User: The target is a YbjN domain-containing protein: METFAEVRKHIMDLYELRIDEPFIISFEYPIADNDRRQSIFLAELETADGRRVLRVETPVAPLSDLDAEKCLRINLTQRVGYIAVGDLEGVPYIKMCENLPYAFVGEEELDYTIRNVATTADKMEQFLEPGEDIA

The starting minibinder has 72 residues: RKFDSAEEVKRWYKMNSRLRRFIQWQLENLNMTEEERRKLEIVVRNFEKFEREYLAYRRSGRALRHLFRKKR

This is the structural model for those sequences.
């Protein structure tokens, strides 16, 4: 796929869009074996030297009291996707991101990236949900 | 790190205990190099040291001044 419009057309064949703007779309990715859904955002970004990049993003959890250094160290083990801190409605928020140069945006490669980002973010979110205290 | 209140350290502990469990799940379920594994294990050990200090504070009620910022 060479344009964001082509990416949008591919995504519409698989998912129902929630956000549908010229250079940003979103949809809900179904997590297997349950009713959970992971919100996925696709956007077109540009490098400093004018190269176009397809950005895949998914929110994970508020940064809250999480240790940012430990979050960064988790990235060392990631083969697909990295976690970062952005803002979601004025709140610092952990998100999982990936960047694809348009030369690598094939249907199979994009689908693989979406699946990995969505399932990893869902797994991390599950652990960050409130549960029993250890002690 | 230093904290401003007992409530802040409690929230820090709870959230970062959850993060440690996610890291432990990665250590158990992901393929990684020996170097990657060693670096994540350091993260877990450092948290476990903090946890021991914090739980001792909770049980005994003893002051943990070294965990809090000095405010004057």
């Amino acid at each position: 796929m060479e344009t964001f419009a082509e990416v949008r057309k591919h995504i519409m064949d698989l998912y129902e869009l929630r956000i549908d703007e010229p250079f940003i779309i979103s949809f809900e990715y179904p997590i297997a074996d349950n009713d959970r859904r992971q919100s996925i955002f696709l956007a077109e970004l540009e490098t400093a030297d004018g190269r176009r990049v397809l950005r895949v993003e998914t929110p994970v959890a508020p940064l809250s009291d999480l240790d940012a250094e430990k979050c960064l160290r988790i990235n060392l083990t990631q083969r697909v996707g990295y976690i970062a801190v952005g803002d979601l409605e004025g709140v610092p928020y952990i998100k999982m991101c990936e960047n694809l140069p348009y030369a690598f945006v094939g249907e199979e490669e994009l689908d693989y990236t979406i699946r990995n980002v969505a399932t990893t973010a869902d797994k991390m979110e599950q652990f960050l949900e409130p549960g029993e205290d250890i002690a | 790190r230093k904290f401003d209140s007992a409530e802040e350290v409690k929230r820090w502990y709870k959230m970062n205990s959850r993060l440690r469990r996610f890291i432990q799940w990665q250590l158990e379920n992901l393929n990684m190099t020996e170097e990657e594994r060693r670096k994540l294990e350091i993260v877990v050990r450092n948290f476990e040291k903090f946890e021991r200090e914090y739980l001792a504070y909770r049980r005994s009620g003893r002051a943990l001044r070294h965990l809090f910022r000095k405010k004057r």

Where do they meet?

Advisor: Every structure and outcome here is predicted, and none rests on binding measurements. The binder's first helix lays Met15, Leu19, Phe22 and Ile23 across a largely nonpolar patch that includes target Leu66, Ile74, Met124 and Phe127. Its second helix rests on target Lys70, Arg73 and Thr77. Salt bridges join binder Arg11 to target Asp65 and binder Glu36 to target Arg79.

User: What happens to the binder with aspartate in place of Arg11, glycine in place of Tyr13 and asparagine in place of Glu36?

Advisor: Predicted binding is far weaker, and no reliable pose emerges. Both salt-bridging side chains are gone, and glycine may loosen the helix, but this trial cannot separate those effects.

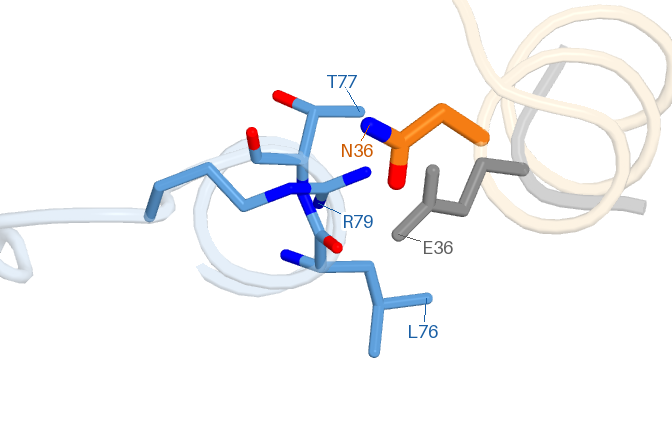
Asparagine (orange) in place of Glu36 (gray), overlaid on the earlier pose beside target Thr77 and Arg79 (blue). The close-ups each come from a single predicted structure, whose polar contacts are dashed; the text goes by what most predictions agree on, which may be fewer bonds.

User: And glutamate in place of Lys14?

Advisor: It comes out about level with the start. The lysine only grazes target Asp133, and glutamate makes no lasting contact, so there seems little to lose.

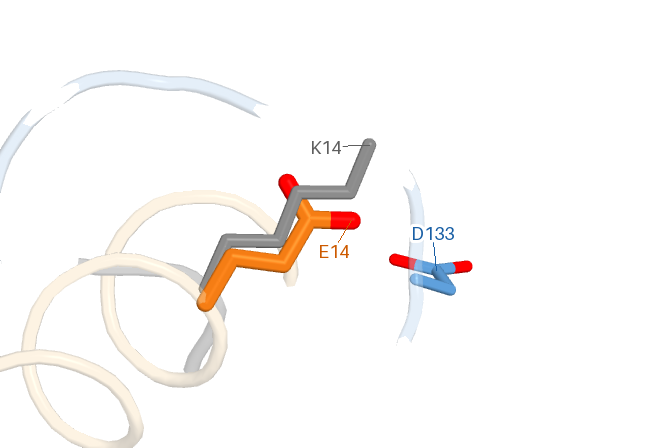
Glutamate in place of Lys14, near target Asp133.

User: Tryptophan in place of Arg1?

Advisor: Predicted binding hardly changes. This terminal residue goes from brushing target Asp65 to brushing Asp67, leaving the large ring little to grip. The start remains the running best.

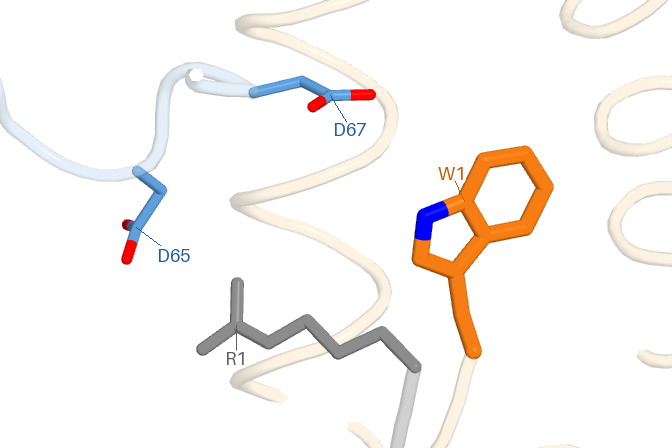
Tryptophan in place of Arg1, near target Asp65 and Asp67.

User: Aspartate in place of Asn46?

Advisor: This mutation is predicted to strengthen binding and is carried forward. Neither side chain holds a steady target contact from this second-helix position. Elsewhere, binder Leu19 trades target Ile74 for Cys71, and binder Glu36 reaches target Thr77, but these shifts do not clearly explain the gain.

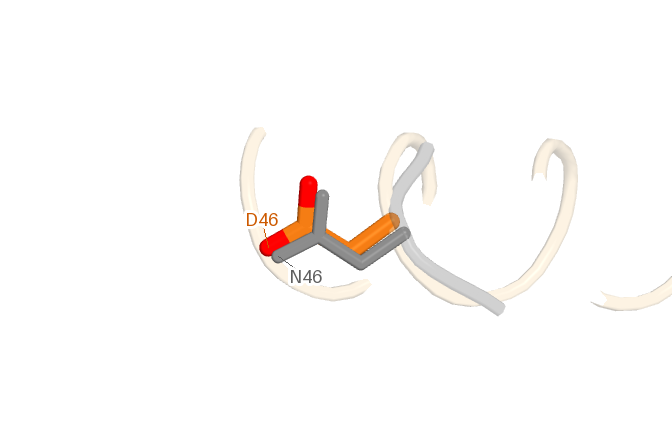
Aspartate in place of binder Asn46.

User: Lysine in place of Asn16, arginine in place of Glu36 and isoleucine in place of Leu55?

Advisor: By the model, this variant is far less likely to bind, and its placement is uncertain. Binder Asn16 hydrogen-bonds to the backbone of target Asp65 and Asp67, which a long lysine probably cannot copy. Arginine would face the like charge of target Arg79, while binder Leu55 has no steady contact to lose. The blame may be shared.

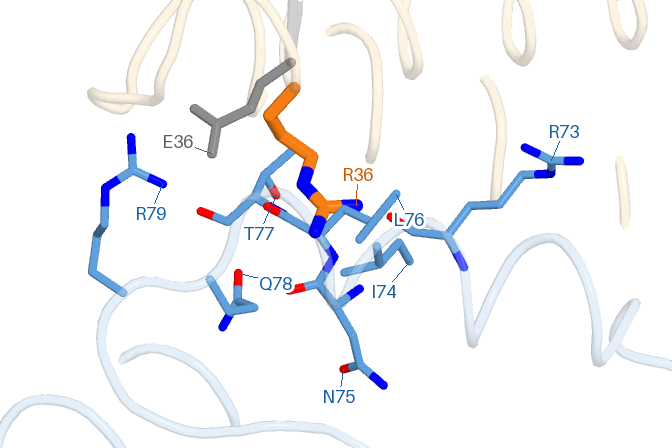
Arginine in place of Glu36, overlaid on the earlier pose near target Thr77 and Arg79.

User: Leucine in place of Val43?

Advisor: The prediction is about the same, so valine stays. Either side chain lies against target Lys70 and Arg73, and the extra carbon finds no new partner. Binder Phe22 loses touch with target Ile74.

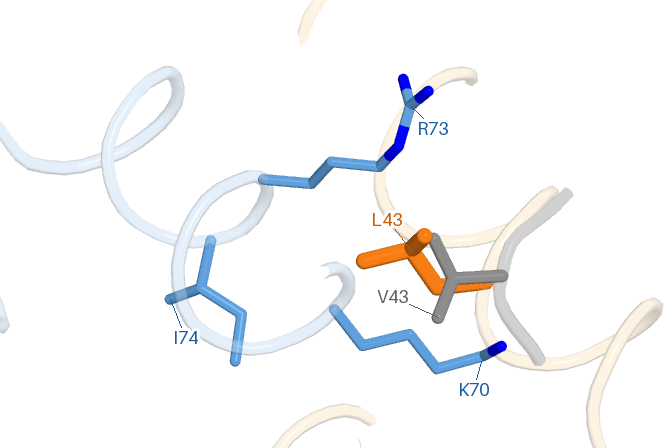
Leucine in place of Val43, beside target Lys70, Arg73 and Ile74.

User: Lysine in place of Ile23?

Advisor: It falls far behind in the prediction, with no dependable pose. The isoleucine rests on target Ile74, and a positive charge probably fits poorly against that nonpolar side chain, especially near target Lys70.

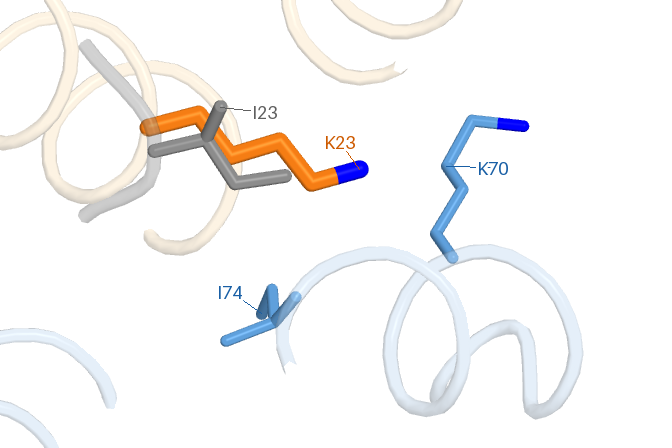
Lysine in place of Ile23, overlaid on the earlier pose by target Lys70 and Ile74.

User: Phenylalanine in place of Trp12, lysine in place of Arg20 and aspartate in place of Trp25?

Advisor: Together they roughly tie with the running best and are not kept. The smaller ring retains target Asp67 but loses Asp65, and binder position 20 has no steady contact either way. Aspartate still meets target Lys123 and Phe127 and adds a salt bridge to that lysine, so gains and losses may cancel.

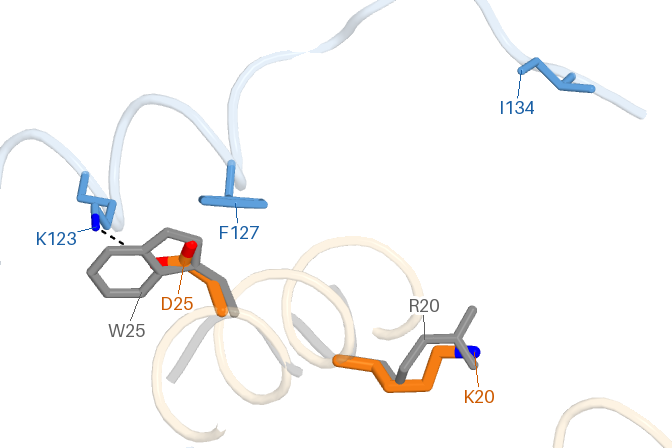
Aspartate in place of Trp25 and lysine in place of Arg20, with target Lys123 and Phe127.

User: Tyrosine in place of Glu36, tryptophan in place of Leu40 and isoleucine in place of Leu55?

Advisor: This design is predicted to bind more weakly. Tyrosine gives up both the salt bridge to target Arg79 and the contact with target Thr77. Tryptophan touches Thr77 as leucine does, and binder position 55 still has no steady partner. The lost charge pair is a plausible cause, though the added bulk could contribute.

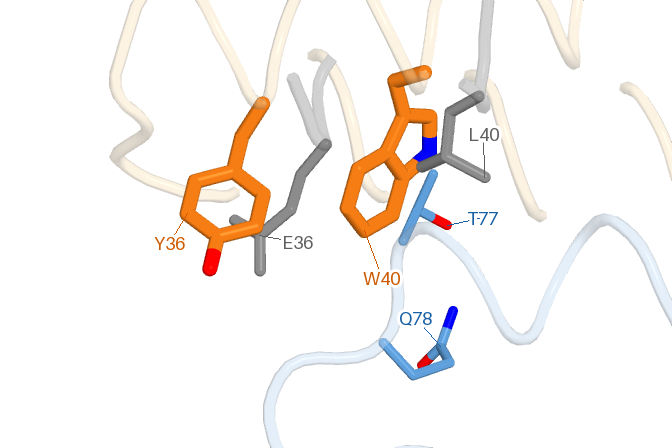
Tyrosine in place of Glu36 and tryptophan in place of Leu40, near target Thr77 and Gln78, with the old binder overlaid on the new pose.

User: Histidine in place of Leu19, serine in place of Trp25 and phenylalanine in place of Lys39?

Advisor: They are predicted to weaken binding greatly, leaving the pose in doubt. Binder Leu19 nestles against target Leu66 and Cys71, where polar histidine may be unwelcome. Serine removes the ring covering target Lys123 and Phe127, whereas binder Lys39 only skims target Leu76. No single mutation can be blamed.

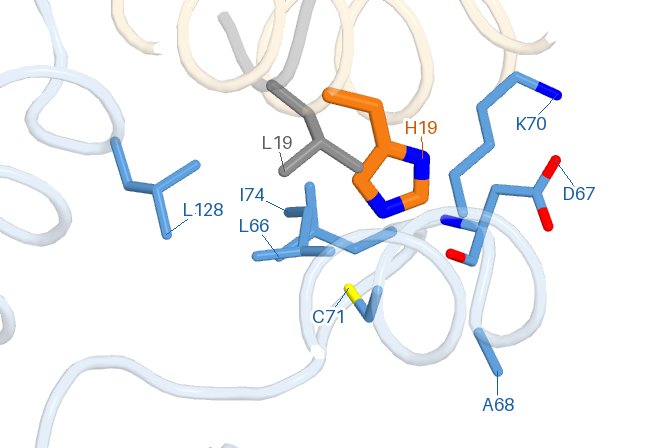
Histidine in place of Leu19, overlaid on the earlier pose among target Leu66, Cys71 and Ile74.

User: What about arginine in place of Glu36 alone?

Advisor: Predicted binding is weaker, and the binder cannot be placed with confidence. Reversing the charge probably turns attraction to target Arg79 into repulsion, consistent with the setbacks in the other trials that remove this glutamate.

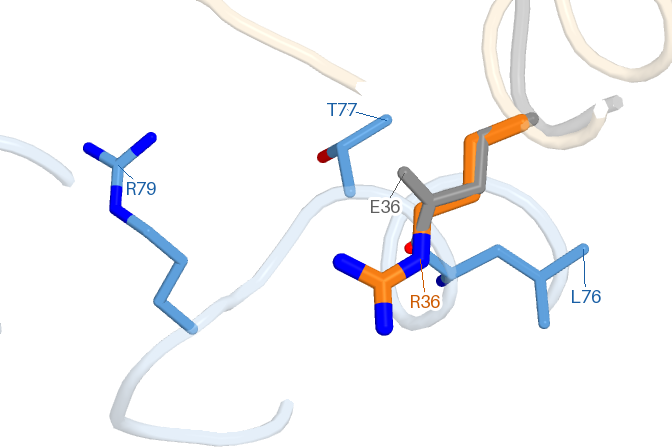
Arginine in place of Glu36, near target Leu76, Thr77 and Arg79.

User: Isoleucine in place of Arg18?

Advisor: The model makes binding far less likely and gives no trustworthy pose. Arginine lies along target Leu128 and Pro130 and pairs with target Asp133. Short, branched isoleucine presumably lacks the reach and charge this spot needs.

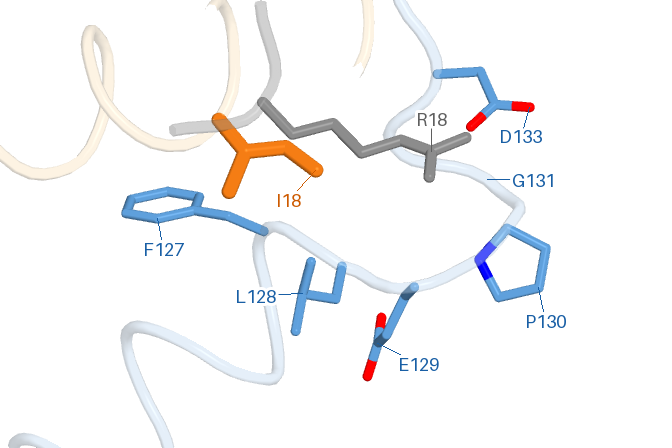
Isoleucine in place of Arg18, near target Leu128, Pro130 and Asp133.

User: Aspartate in place of Arg21, glutamine in place of Lys39 and arginine in place of Ala63?

Advisor: This variant comes out ahead in the prediction and becomes the running best. Glutamine settles against target Leu76, which lysine only skims, and hydrogen-bonds to target Arg73. Aspartate keeps target Phe127 but loses Ile134, and the loop residue at binder position 63 still has no steady contact. A neutral amide may suit target Arg73 better than a positive charge does, but its contribution is not isolated.

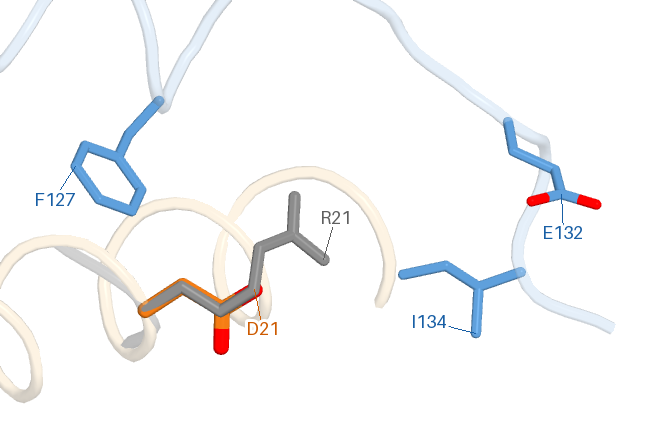
Aspartate in place of Arg21, near target Phe127, Glu132 and Ile134.

User: Aspartate in place of Trp25, by itself?

Advisor: Predicted binding is essentially unchanged, so tryptophan stays. Both touch target Lys123 and Phe127, and aspartate's salt bridge to that lysine may offset the missing ring.

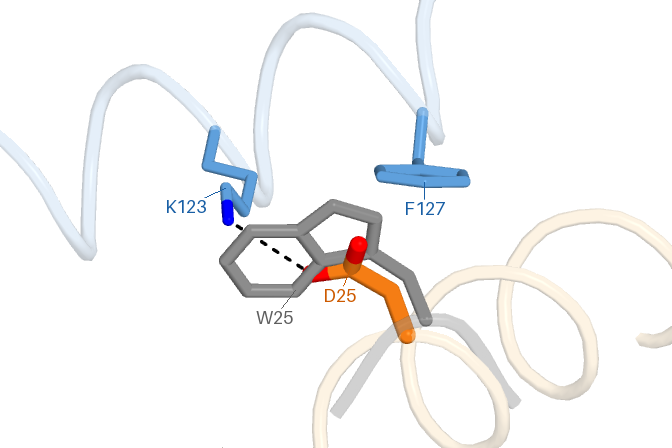
Aspartate in place of Trp25, beside target Lys123 and Phe127.

User: Alanine in place of Ile23?

Advisor: The design is predicted to bind much more tightly and takes over as the running best. Alanine keeps target Ile74 and lets go of Lys70. Binder Leu19 gains target Cys71, binder Glu36 gains target Leu76, and binder Leu40 gains target Ile74, although binder Phe47 loses target Lys70. A small nonpolar side chain may let both helices settle closer, which would also fit lysine's poor showing here.

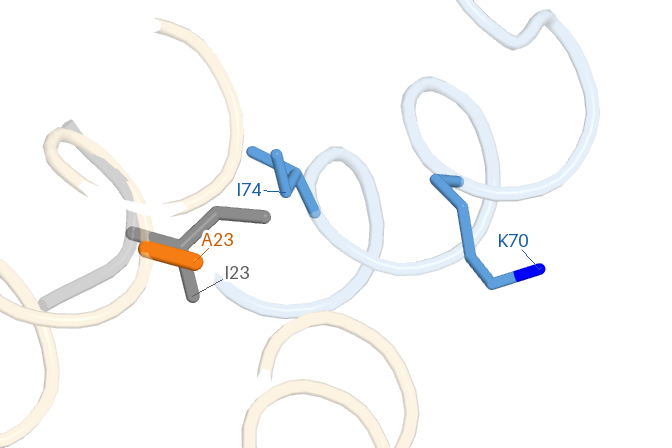
Alanine in place of Ile23, beside target Lys70 and Ile74.

User: Glutamate in place of Asn31?

Advisor: It makes little predicted difference and is not kept. Either loop residue only brushes target Arg79, and the added charge forms no salt bridge.

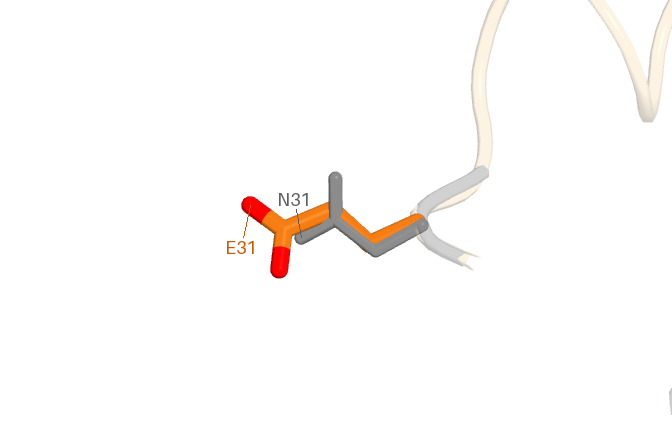
Glutamate in place of binder Asn31.

User: Which design is best overall?

Advisor: It has aspartate in place of Arg21, alanine in place of Ile23, glutamine in place of Lys39, aspartate in place of Asn46 and arginine in place of Ala63. Its interface is confidently modelled, and predicted binding is far stronger than at the start.

Its sequence is: RKFDSAEEVKRWYKMNSRLRDFAQWQLENLNMTEEERRQLEIVVRDFEKFEREYLAYRRSGRRLRHLFRKKR

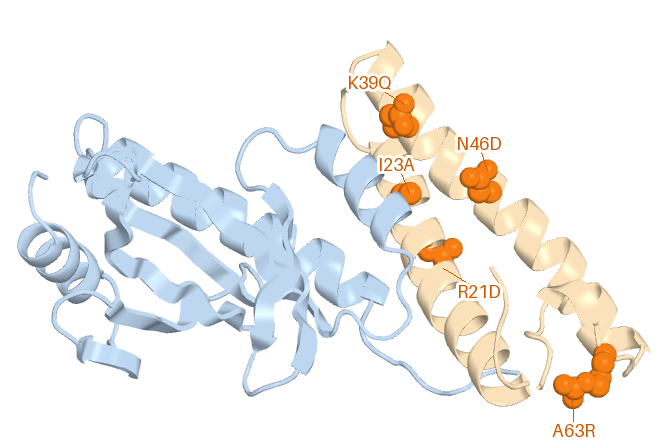
The final complex, with the target pale blue, the binder pale orange and the changed side chains as orange spheres.

User: What does this target want from a binder?

Advisor: The predictions favor a nonpolar core, with binder Met15, Leu19 and Phe22 covering the patch around target Leu66, Ile74 and Phe127. Beside them they prefer a small alanine at position 23, with binder Leu40 and Val43 packing from the second helix.

Around that core, they favor matched polar partners: binder Arg11 with target Asp65, binder Asn16 with the target backbone, binder Glu36 with target Arg79 and binder Gln39 with target Arg73. Binder Arg18 stretches along target Leu128 and Pro130. In the final model, binder Asp46 also pairs with target Lys70, despite the like charge of target Glu69 nearby. Of these polar positions, only 18, 36 and 46 are tested alone.

Binder positions 1, 14, 25, 31 and 43 tolerate the mutations tried. The predictions argue most directly against lysine at 23, isoleucine at 18 and a positive charge at 36.